Reading a Nanobody Interface on a DUF982 Domain Protein

Y46 is the only aromatic residue in the patch of target surface studied here. It sits on a helix beside R47, with L50, K51, M54, D55 and E58 further along the chain. Another helical stretch brings V27, A30, S31, L33, V34 and D35, while M1, R42 and R60 lie in loops. The patch therefore mixes greasy side chains with both kinds of charge, and a binder has to satisfy all of them at once.

The target is a DUF982 domain-containing protein from Mesorhizobium, and the sequence may be one domain of it. The binder is a nanobody, a single antibody domain that reaches its target mainly through three loops, CDR1, CDR2 and CDR3. Residues are numbered sequentially along each chain. Every structure and every verdict below is a model's computed opinion of the interface; nothing was measured at a bench.

Target sequence: MRDEQFDVPVTIESERTGRRLSVTRTVQAASLLVDKWPNEKRGPKYRAALKAMMDAMEQRRAVGTARRAFTAAAKEAHVFVREGRR
Starting nanobody: QVQLVESGGGLVQVGGSLRLSCVVSGSISSSYYIGWYRQAPGKRREMVADIYDEDSTYYAGSVKGRFTISRDNAKKTSYLQMNNVKPEDTGVYYCRLLSRGLYWGQGTQVTVSS

A model of the two together, with the target as the first chain:
């Protein structure tokens, strides 16, 4: 399992704290999905994102594809802010 | 505080079977990832199988149909059932946990003999 850098950062905002987080790496994203993602927000996009992150860390999937799946999970959970530095 | 202990390794004849266990101690989240990896001498560590819920498993092509990964969440234990073992299955087998961090076990030696 290798930690890979995203092609662009994904900014999310915690509903619990209101703090924004720039997600830039595959292990970081997978850890958020496993440890911090609210149970009620774990829908189909969440499951696809977790699988995509595991696949990318095992070099079975492109990191950009996994990052896009993570973005979709963030939108599903209503925590998505933006992709990129803007 | 999180520790992983593999067991069940040893000598096994070609075509035989062996079951490896990975016991997790410490506090982990209810949703977690366990992967099994192996390393033969002179080779890179390679992923063999992983699991992160009942329905989400992956197997390397070299072991698909012969190995089965499972886990018992009540015991915080993952199992790797190795059937129809081949000489190329020889190596040190490691479990890896993703939950509140990334952790490796110490490894257990599997040696396949003719």
């Amino acid at each position: 399992m290798r930690d890979e850098q995203f092609d662009v950062p994904v900014t999310i905002e915690s509903e619990r704290t209101g703090r924004r987080l720039s997600v830039t790496r595959t292990v970081q994203a997978a850890s958020l999905l496993v440890d911090k993602w609210p149970n009620e927000k774990r829908g189909p996009k969440y499951r696809a994102a977790l699988k995509a992150m595991m696949d990318a860390m095992e070099q079975r999937r492109a990191v950009g594809t996994a990052r896009r799946a993570f973005t979709a999970a963030a939108k599903e959970a209503h925590v998505f802010v933006r992709e990129g530095r803007r | 505080q999180v520790q992983l202990v593999e067991s069940g390794g040893g000598l096994v004849q070609v075509g035989g079977s062996l079951r490896l266990s990975c016991v997790v101690s410490g506090s982990i989240s209810s949703s977690y990832y366990i992967g099994w990896y192996r390393q033969a001498p002179g080779k890179r560590r390679e992923m063999v199988a992983d699991i992160y819920d009942e329905d989400s498993t992956y197997y390397a092509g070299s072991v698909k149909g012969r190995f089965t990964i499972s886990r018992d969440n009540a015991k915080k234990t993952s199992y790797l059932q190795m059937n129809n073992v081949k000489p190329e299955d020889t190596g040190v087998y490691y479990c890896r946990l993703l939950s509140r961090g990334l952790y490796w076990g110490q490894g257990t030696q599997v040696t396949v003999s003719s």

The starting nanobody is the first working design. The model cannot place it on the target with any confidence. Each variant is compared with the working design of the moment, and replaces it only if predicted to be better.

Problem: S31K + Y33R puts two long, positively charged side chains into the binder's CDR1, in place of a small polar residue and an aromatic one. Is the pair predicted to be harmful or helpful?

Solution: Harmful, apparently. The variant is predicted to bind worse, so the working design stays as it is. Neither the old residues nor the new ones have a trustworthy position on the target, so there are no contacts from which to explain the result.

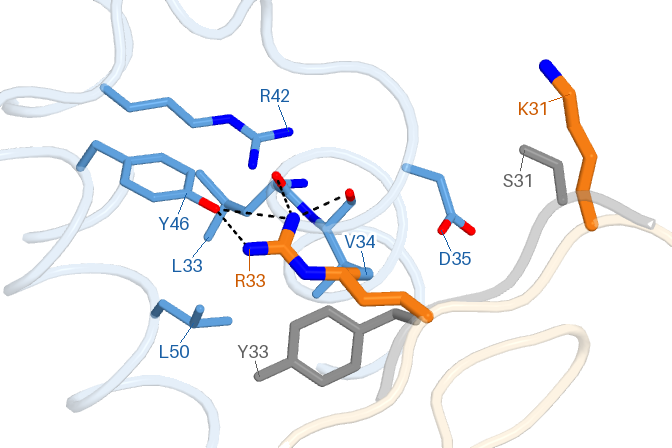
The S31K + Y33R replacements, with the old side chains in gray, the new ones in orange and target residues L33, V34, D35, R42, Y46 and L50 in blue. The close-ups each come from a single predicted structure, whose polar contacts are dashed; only those that persist from model to model count as bonds in the text.

Problem: Y32M + Y52G removes two tyrosines from the binder, one in CDR1 and one in CDR2. Methionine is flexible and greasy; glycine has no side chain to offer. Does this variant show enhanced predicted affinity over the working design?

Solution: No, diminished. The working design is kept. Tyrosine can both pack and hydrogen-bond, and both chances are given up here, but without a dependable pose before or after, the model does not show whether either was being used.

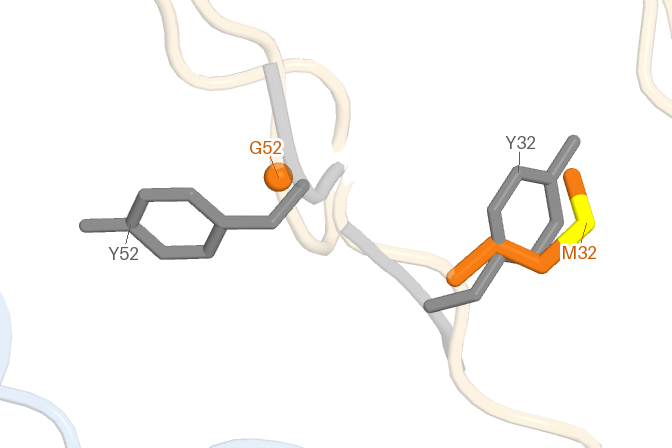
The Y32M + Y52G replacements, with no target residue close enough to be drawn.

Problem: Y58H + S99N changes one residue in the binder's CDR2 and one in CDR3. Histidine is smaller than tyrosine, and asparagine is a little larger than serine. True or false: this variant is predicted to bind the target less tightly than the working design does.

Solution: True, it is expected to bind less tightly, and it is set aside. Once more the binder has no reliable placement in either version, so the contacts cannot say which replacement matters, or why.

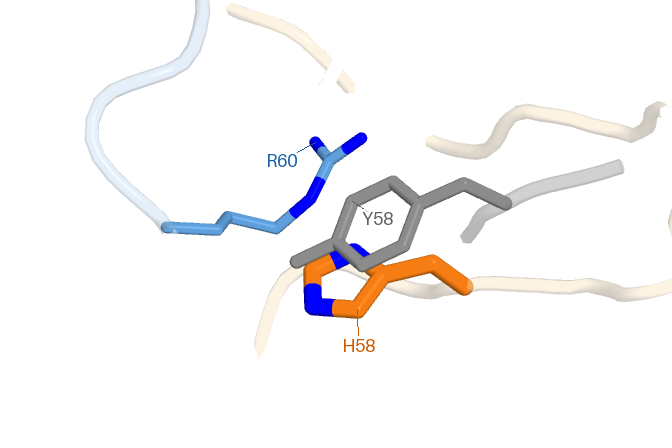
The Y58H replacement, shown with target residue R60.

Problem: D50I + Y58K alters two CDR2 positions. One loses a negative charge and becomes greasy; the other trades an aromatic ring for a positive charge. Is the combination predicted to be harmful or helpful?

Solution: Harmful, apparently. The predicted binding is worse and the working design does not change. No confident contacts exist for either position, before or after. The result belongs to the pair, so it is not evidence against K58 by itself.

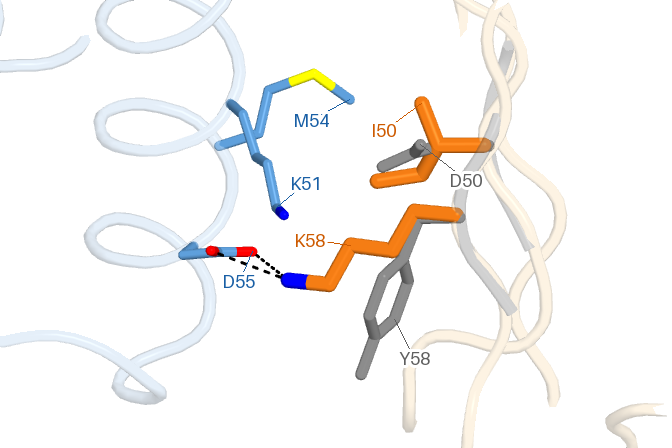
The D50I + Y58K replacements, shown with target residues K51, M54 and D55.

Problem: S56M + Y58K also works within CDR2. A small polar serine becomes a long, greasy methionine, and lysine again takes the place of tyrosine at 58. Does this variant show enhanced predicted affinity over the working design?

Solution: Yes, strongly enhanced. It becomes the working design, and the model now places the binder with confidence. M56 lies against the target's R47, while K58 forms a salt bridge with the target's D55. Opposite charges probably favor lysine here, though the two replacements arrive together and the gain cannot be divided between them.

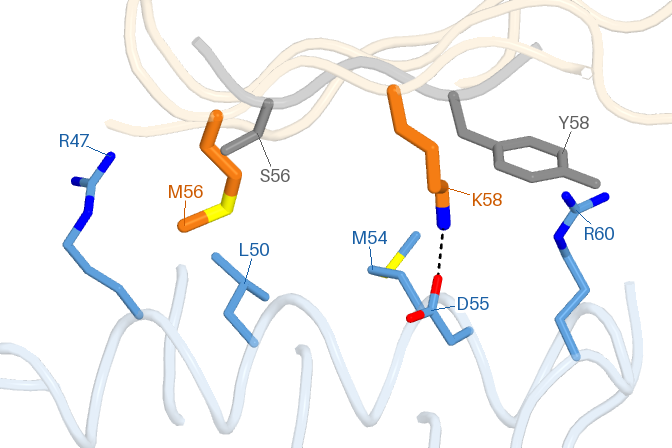
The S56M + Y58K replacements, shown with target residues R47, L50, M54, D55 and R60.

Problem: Y33W + Y52F keeps both positions aromatic. In CDR1, tryptophan is larger than tyrosine; in CDR2, phenylalanine is tyrosine without its hydroxyl group. True or false: this variant is predicted to bind less tightly than the working design does.

Solution: False; predicted binding is roughly equal, and the working design remains. Y33 packs against the target's L50 and M54, and W33 adds V34. Y52 hydrogen-bonds to the target's R42 and Y46 and packs on Y46 and L50, whereas F52 keeps only L50. The binder's L98 also loses its packing on V34. The gain at 33 may offset these losses.

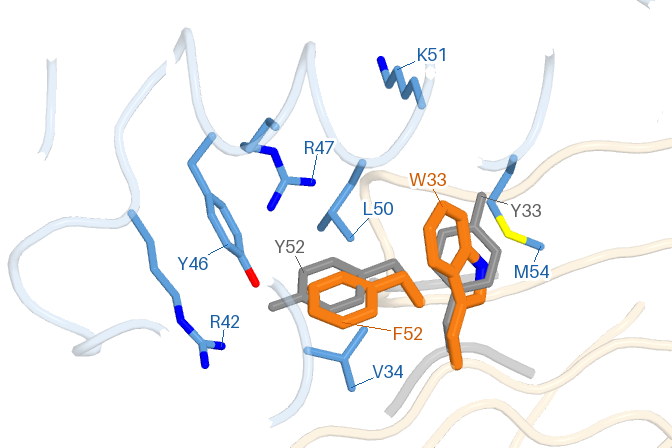
The Y33W + Y52F replacements, shown with target residues V34, R42, Y46, R47, L50, K51 and M54.

Problem: S31N + Y33W places both replacements in CDR1. Asparagine is polar like serine, but bulkier, and tryptophan returns at 33. Is this pair predicted to be harmful or helpful?

Solution: Harmful, apparently; the working design is unchanged. S31 hydrogen-bonds to the target's R42 and to the backbone of its V34, while N31 only packs on V34. W33 touches L50 and M54, just as Y33 does. Elsewhere the binder's W104 gains packing on the target's M1, and Y52 loses its packing on Y46. The missing hydrogen bonds at 31 may be part of the cost.

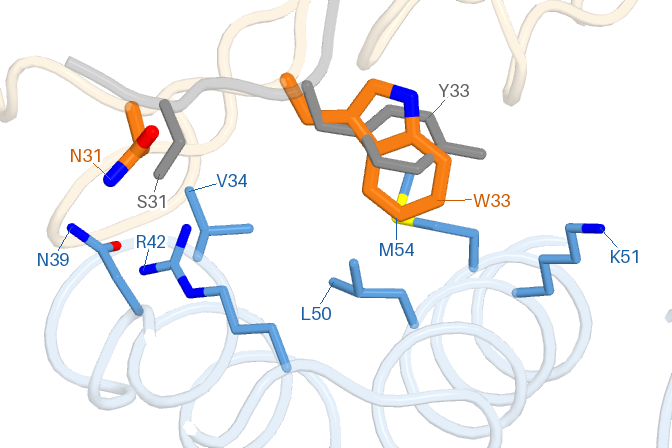
The S31N + Y33W replacements, shown with target residues V34, N39, R42, L50, K51 and M54.

Problem: D53Y + R96S removes a negative charge from the binder's CDR2 and a positive charge from its CDR3. Does this variant show enhanced predicted affinity over the working design?

Solution: No, greatly diminished. The variant is dropped. In the working design D53 forms a salt bridge with the target's R47, and R96 packs against M1. With both replaced, the model no longer finds a dependable placement. Tyrosine carries no charge to pair with R47, which may explain part of the drop, but R96S could contribute too.

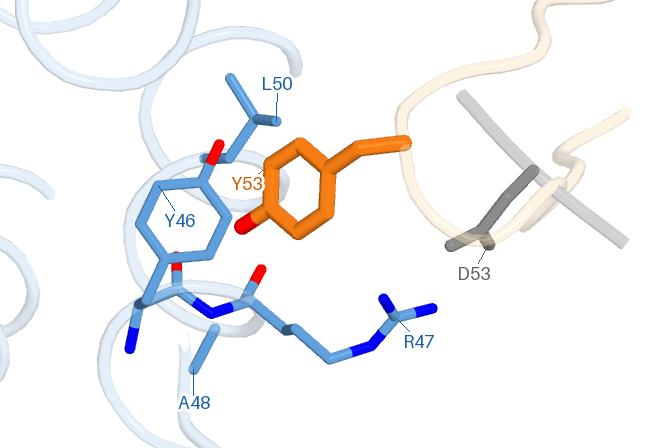
The D53Y replacement, shown with target residues Y46, R47, A48 and L50.

Problem: S99G + L102G strips two side chains from CDR3, one small and polar, the other greasy. True or false: this variant is predicted to bind less tightly than the working design does.

Solution: True, it is expected to bind far less tightly, and the working design carries on. S99 makes only slight contact with the target's D35, but L102 packs against M1 and V27. Confidence in the pose disappears with the variant. Glycine has no greasy side chain to cover M1 and V27, a plausible contributor, although the pair does not isolate it.

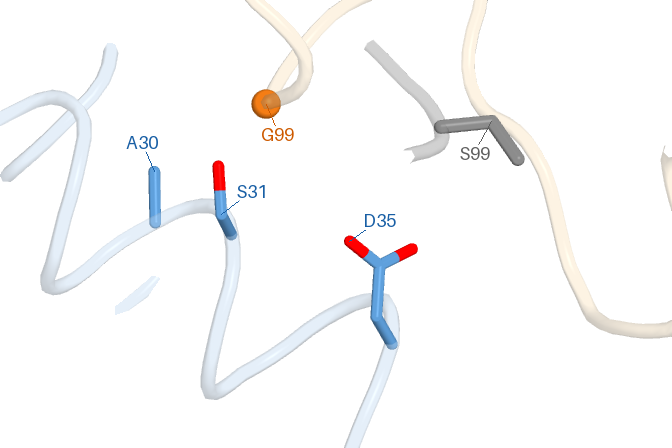
The S99G replacement, shown with target residues A30, S31 and D35.

Problem: S29K + Y52G gives CDR1 a positive charge and leaves CDR2 without a tyrosine. Is the combination predicted to be harmful or helpful?

Solution: Harmful, apparently, and by a wide margin. The working design stays. There, S29 hydrogen-bonds to the target's D35, and Y52 both hydrogen-bonds to R42 and Y46 and packs on Y46 and L50. None of this survives in a confident pose. Lysine could in principle attract D35, but no such pairing appears. The loss of tyrosine's ring and hydroxyl is one likely reason for the fall.

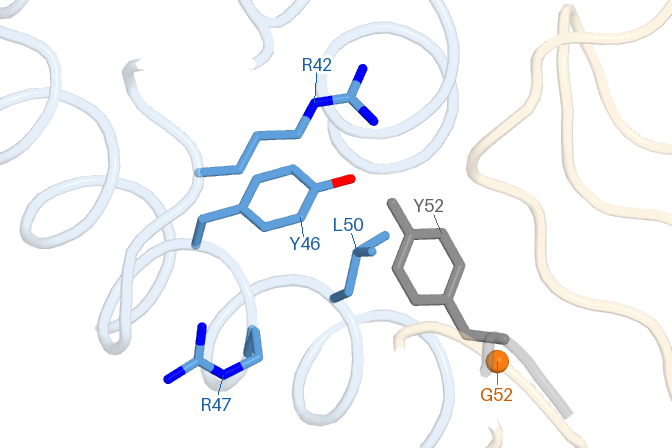
The Y52G replacement, shown with target residues R42, Y46, R47 and L50.

Problem: Y33W + L98I brings tryptophan back to CDR1 and, in CDR3, swaps leucine for isoleucine, a greasy residue of the same size but different shape. Does this variant show enhanced predicted affinity over the working design?

Solution: Yes, enhanced. W33 and I98 join M56 and K58 in the working design. W33 adds the target's V34 to its packing on L50 and M54, while I98 keeps L98's packing on A30 and V34. M56 also reaches K51. There are costs: S31 swaps its hydrogen bond to the V34 backbone for packing on V34, R100 loses a backbone hydrogen bond to D35, and the binder's R44 comes near the target's like-charged R2. Tryptophan's larger greasy surface may help, but the credit is shared.

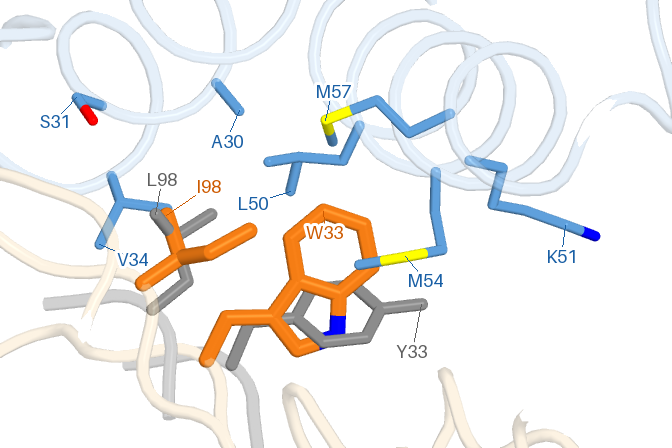
The Y33W + L98I replacements, shown with target residues A30, S31, V34, L50, K51, M54 and M57.

Problem: K58I + S99D takes a positive charge out of CDR2 and puts a negative one into CDR3. True or false: this variant is predicted to bind less tightly than the working design does.

Solution: True, it is expected to bind less tightly, so K58 and S99 are retained. K58 pairs with the target's D55 despite having like-charged R60 nearby; I58 packs on M54 instead. D99 gains a backbone hydrogen bond to the target's S31, where S99 has only light contacts. Around them, S31 of the binder regains its hydrogen bond to the V34 backbone, but W33 loses its packing on V34. Isoleucine cannot replace lysine's charge beside D55, which probably hurts.

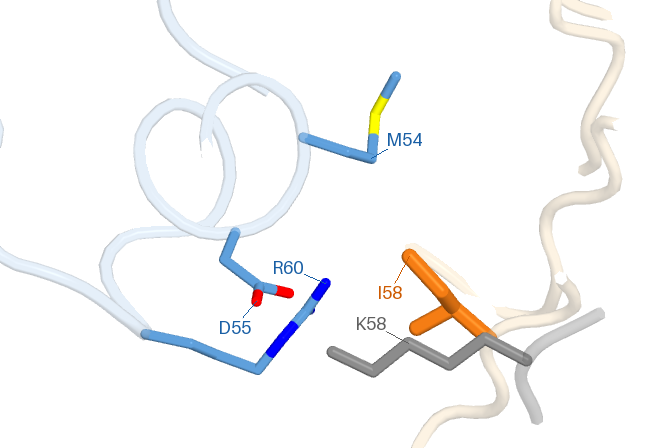
The K58I replacement, shown with target residues M54, D55 and R60.

Problem: Y32H + R100L changes an aromatic residue in CDR1 and a positively charged one in CDR3. Is the pair predicted to be harmful or helpful?

Solution: Harmful, apparently; the working design does not move. Y32 only grazes the target's V34, and H32 has no lasting contact. R100 packs on D35 and forms a salt bridge with it, while L100 packs there and adds a backbone hydrogen bond. S99 and G101 also gain hydrogen bonds, to the target's D35 and S31 respectively. Those gains evidently do not rescue the prediction, perhaps because leucine has no charge to offer D35.

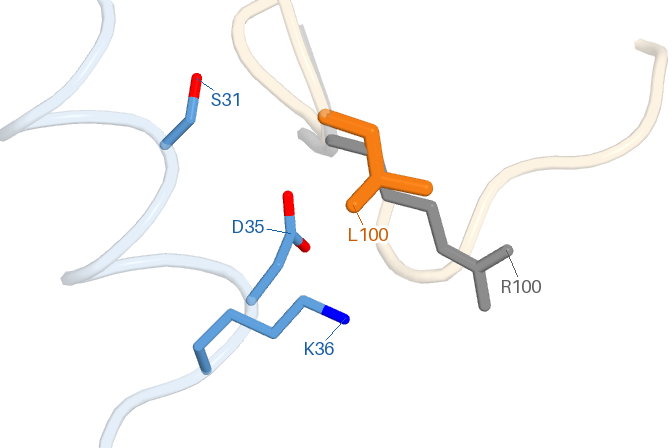
The R100L replacement, shown with target residues S31, D35 and K36.

Problem: S31N + S99T replaces two serines with slightly larger polar residues, one in CDR1 and one in CDR3. Does this variant show enhanced predicted affinity over the working design?

Solution: Yes, enhanced. N31 and T99 enter the working design. S31 packs on the target's V34 and hydrogen-bonds to R42; N31 instead hydrogen-bonds to the V34 backbone. T99 turns the slight contacts of S99 into a backbone hydrogen bond to the target's S31. Y52 loses its hydrogen bond to R42. The new polar contacts may outweigh that loss, but the pair does not show which replacement matters more.

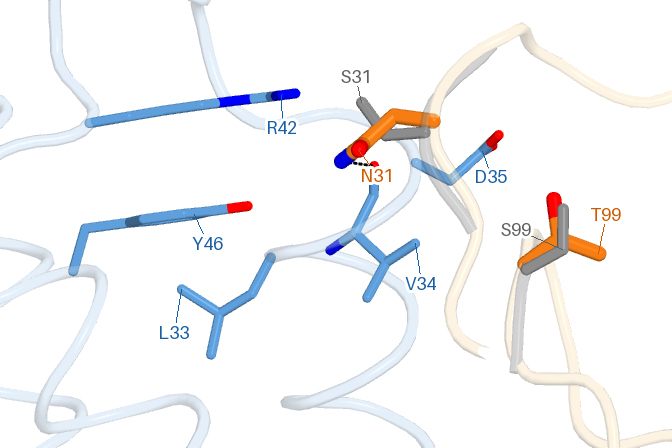
The S31N + S99T replacements, shown with target residues L33, V34, D35, R42 and Y46.

Problem: N31K + G101L puts a positive charge into CDR1 and a bulky greasy side chain where CDR3 has glycine. True or false: this variant is predicted to bind less tightly than the working design does.

Solution: True, it is expected to bind far less tightly, and N31 and G101 stay. N31 supplies the hydrogen bond to the target's V34 backbone, and G101 lightly touches S31. Neither contact remains in a confident pose. The added bulk at both positions may be hard to fit, but the model does not separate the two effects.

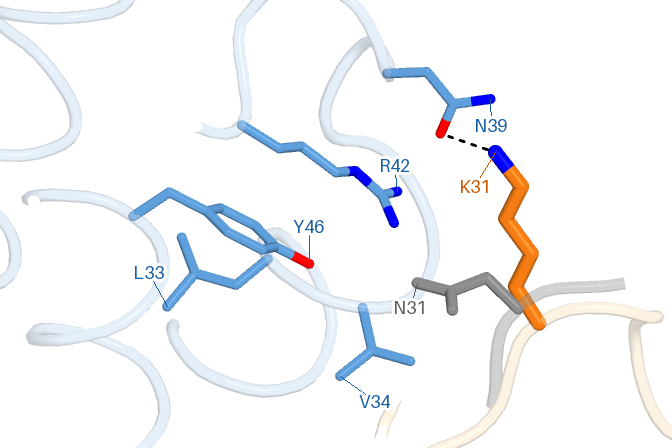
The N31K replacement, shown with target residues L33, V34, N39, R42 and Y46.

Problem: Y52N + L102F exchanges an aromatic residue for a small polar one in CDR2, and does nearly the reverse in CDR3, where leucine gives way to a larger aromatic ring. Is the pair predicted to be harmful or helpful?

Solution: Harmful, apparently, and severely so. The working design is kept. Y52 hydrogen-bonds to the target's Y46 and packs on Y46 and L50; L102 packs on M1 and V27. The variant has no trustworthy pose. Asparagine can still hydrogen-bond but lacks an aromatic ring, so lost packing at 52 is a reasonable suspect. Whether F102 also hurts cannot be told from this pair.

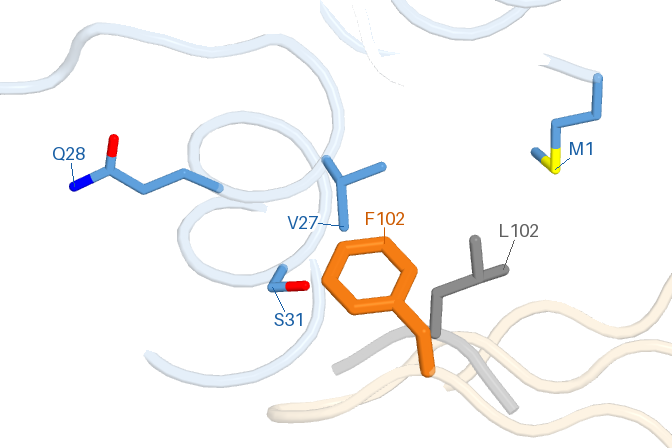
The L102F replacement, shown with target residues M1, V27, Q28 and S31.

Problem: S29L + R96M makes one CDR1 position and one CDR3 position greasy. Does this variant show enhanced predicted affinity over the working design?

Solution: No, diminished. S29 and R96 remain. S29 hydrogen-bonds to the target's D35, whereas L29 only brushes against it. M96 packs on M1 just as R96 does. Farther away, K58 gives up its salt bridge with D55 and packs on R60, W33 loses V34, and M56 loses K51. Leucine's inability to hydrogen-bond with D35 may contribute to the weaker prediction.

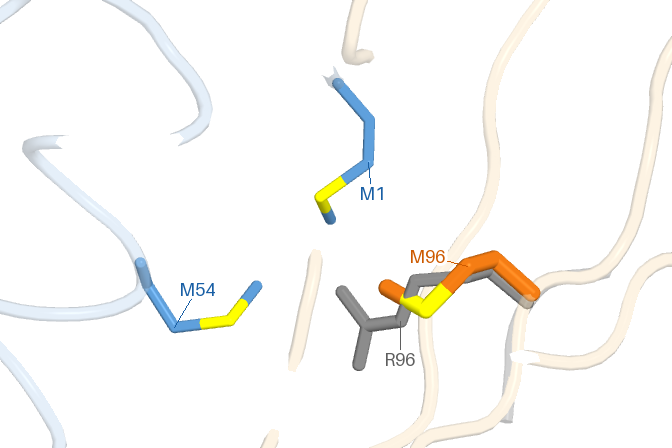
The R96M replacement, shown with target residues M1 and M54.

Problem: N31S + D53K restores serine in CDR1 and reverses a charge in CDR2. True or false: this variant is predicted to bind less tightly than the working design does.

Solution: True, it is expected to bind far less tightly, and the working design is unchanged. S31 packs on the target's V34 but lacks N31's hydrogen bond to the backbone there. D53's salt bridge with R47 vanishes, and K53 finds no steady partner. Y52 gains packing on V34 and a hydrogen bond to R42, while I98 loses V34. Lysine and R47 carry the same charge, so repulsion is a likely part of the problem.

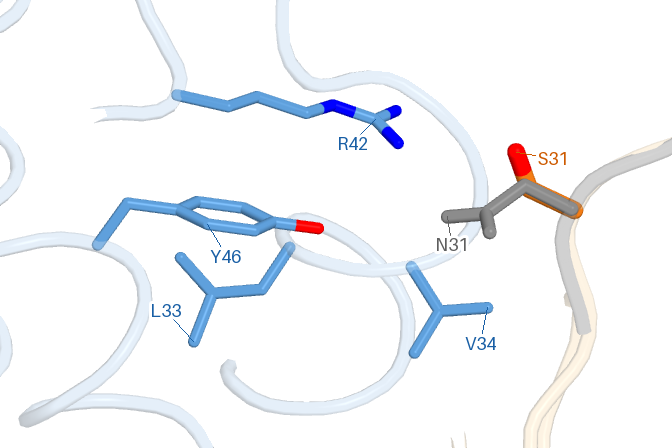
The N31S replacement, shown with target residues L33, V34, R42 and Y46.

Problem: T99S + R100L affects two neighbors in CDR3, trimming one polar side chain and making the next greasy. Is the pair predicted to be harmful or helpful?

Solution: Harmful, apparently, so T99 and R100 stay. T99's backbone hydrogen bond to the target's S31 gives way to a hydrogen bond from S99 to D35. R100 touches S31 and D35 only lightly, while L100 packs on D35 and adds a backbone hydrogen bond. M47 of the binder gains packing on M54, but I98 loses V34. Judged by contacts alone the exchange looks nearly even, so they do not clearly explain the result.

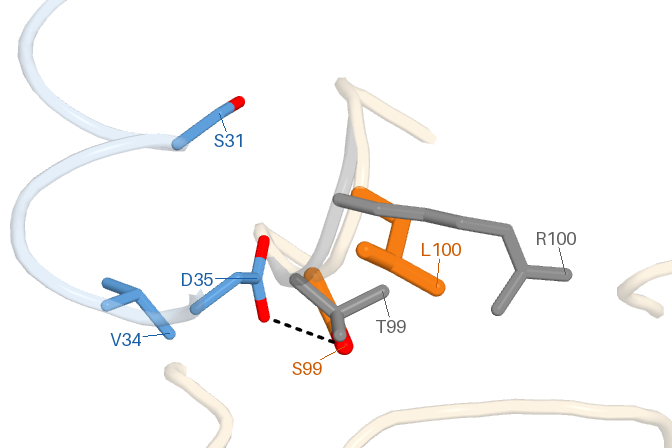
The T99S + R100L replacements, shown with target residues S31, V34 and D35.

The best design overall is the S31N + S99T variant, which also carries Y33W, S56M, Y58K and L98I. It is predicted to bind far better than the starting nanobody, in a confident pose.

Final nanobody: QVQLVESGGGLVQVGGSLRLSCVVSGSISSNYWIGWYRQAPGKRREMVADIYDEDMTKYAGSVKGRFTISRDNAKKTSYLQMNNVKPEDTGVYYCRLITRGLYWGQGTQVTVSS

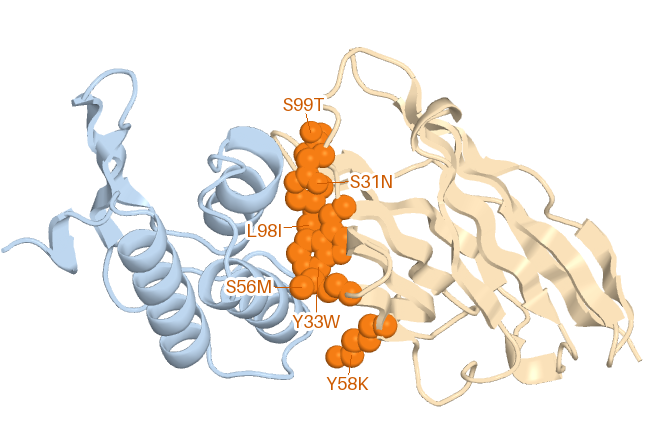
The whole final complex, with the target in pale blue, the binder in pale orange and the side chains that differ from the start as orange spheres.

What does this target want from a binder? The predictions favor charges matched to their partners. Position 53 should keep aspartate to meet the target's R47: tyrosine and lysine both come with steep predicted losses, though always beside another replacement. Position 58 favors lysine facing D55, provided the rest of the interface supports it, since lysine also appears in one losing pair. Arginine at 100 looks worth keeping near D35, because leucine accompanies a weaker prediction in both of its trials.

The greasy surface wants broad, well-placed side chains. Tryptophan at 33 covers V34, L50 and M54, although its value varies with its companions. Tyrosine at 52 serves Y46 and L50; phenylalanine is tolerated in one pair, while glycine and asparagine appear only in losing ones. Methionine at 56 lies along R47, L50 and K51, and isoleucine at 98 meets A30 and V34, much as leucine does. Leucine at 102 covers M1 and V27, and both glycine and phenylalanine there accompany large losses. Y37 and W104 also touch M1, but neither is tested.

Small polar residues suit the edges. Serine at 29 reaches D35, asparagine at 31 can reach the V34 backbone, and threonine at 99 sits well by the target's S31. The predictions advise against lysine at 29 or 31, against bare glycine where a side chain does the packing, and against giving up a charge that already has its partner. Most replacements were tried in pairs, so these lessons are best held as strong hints, not as settled rules.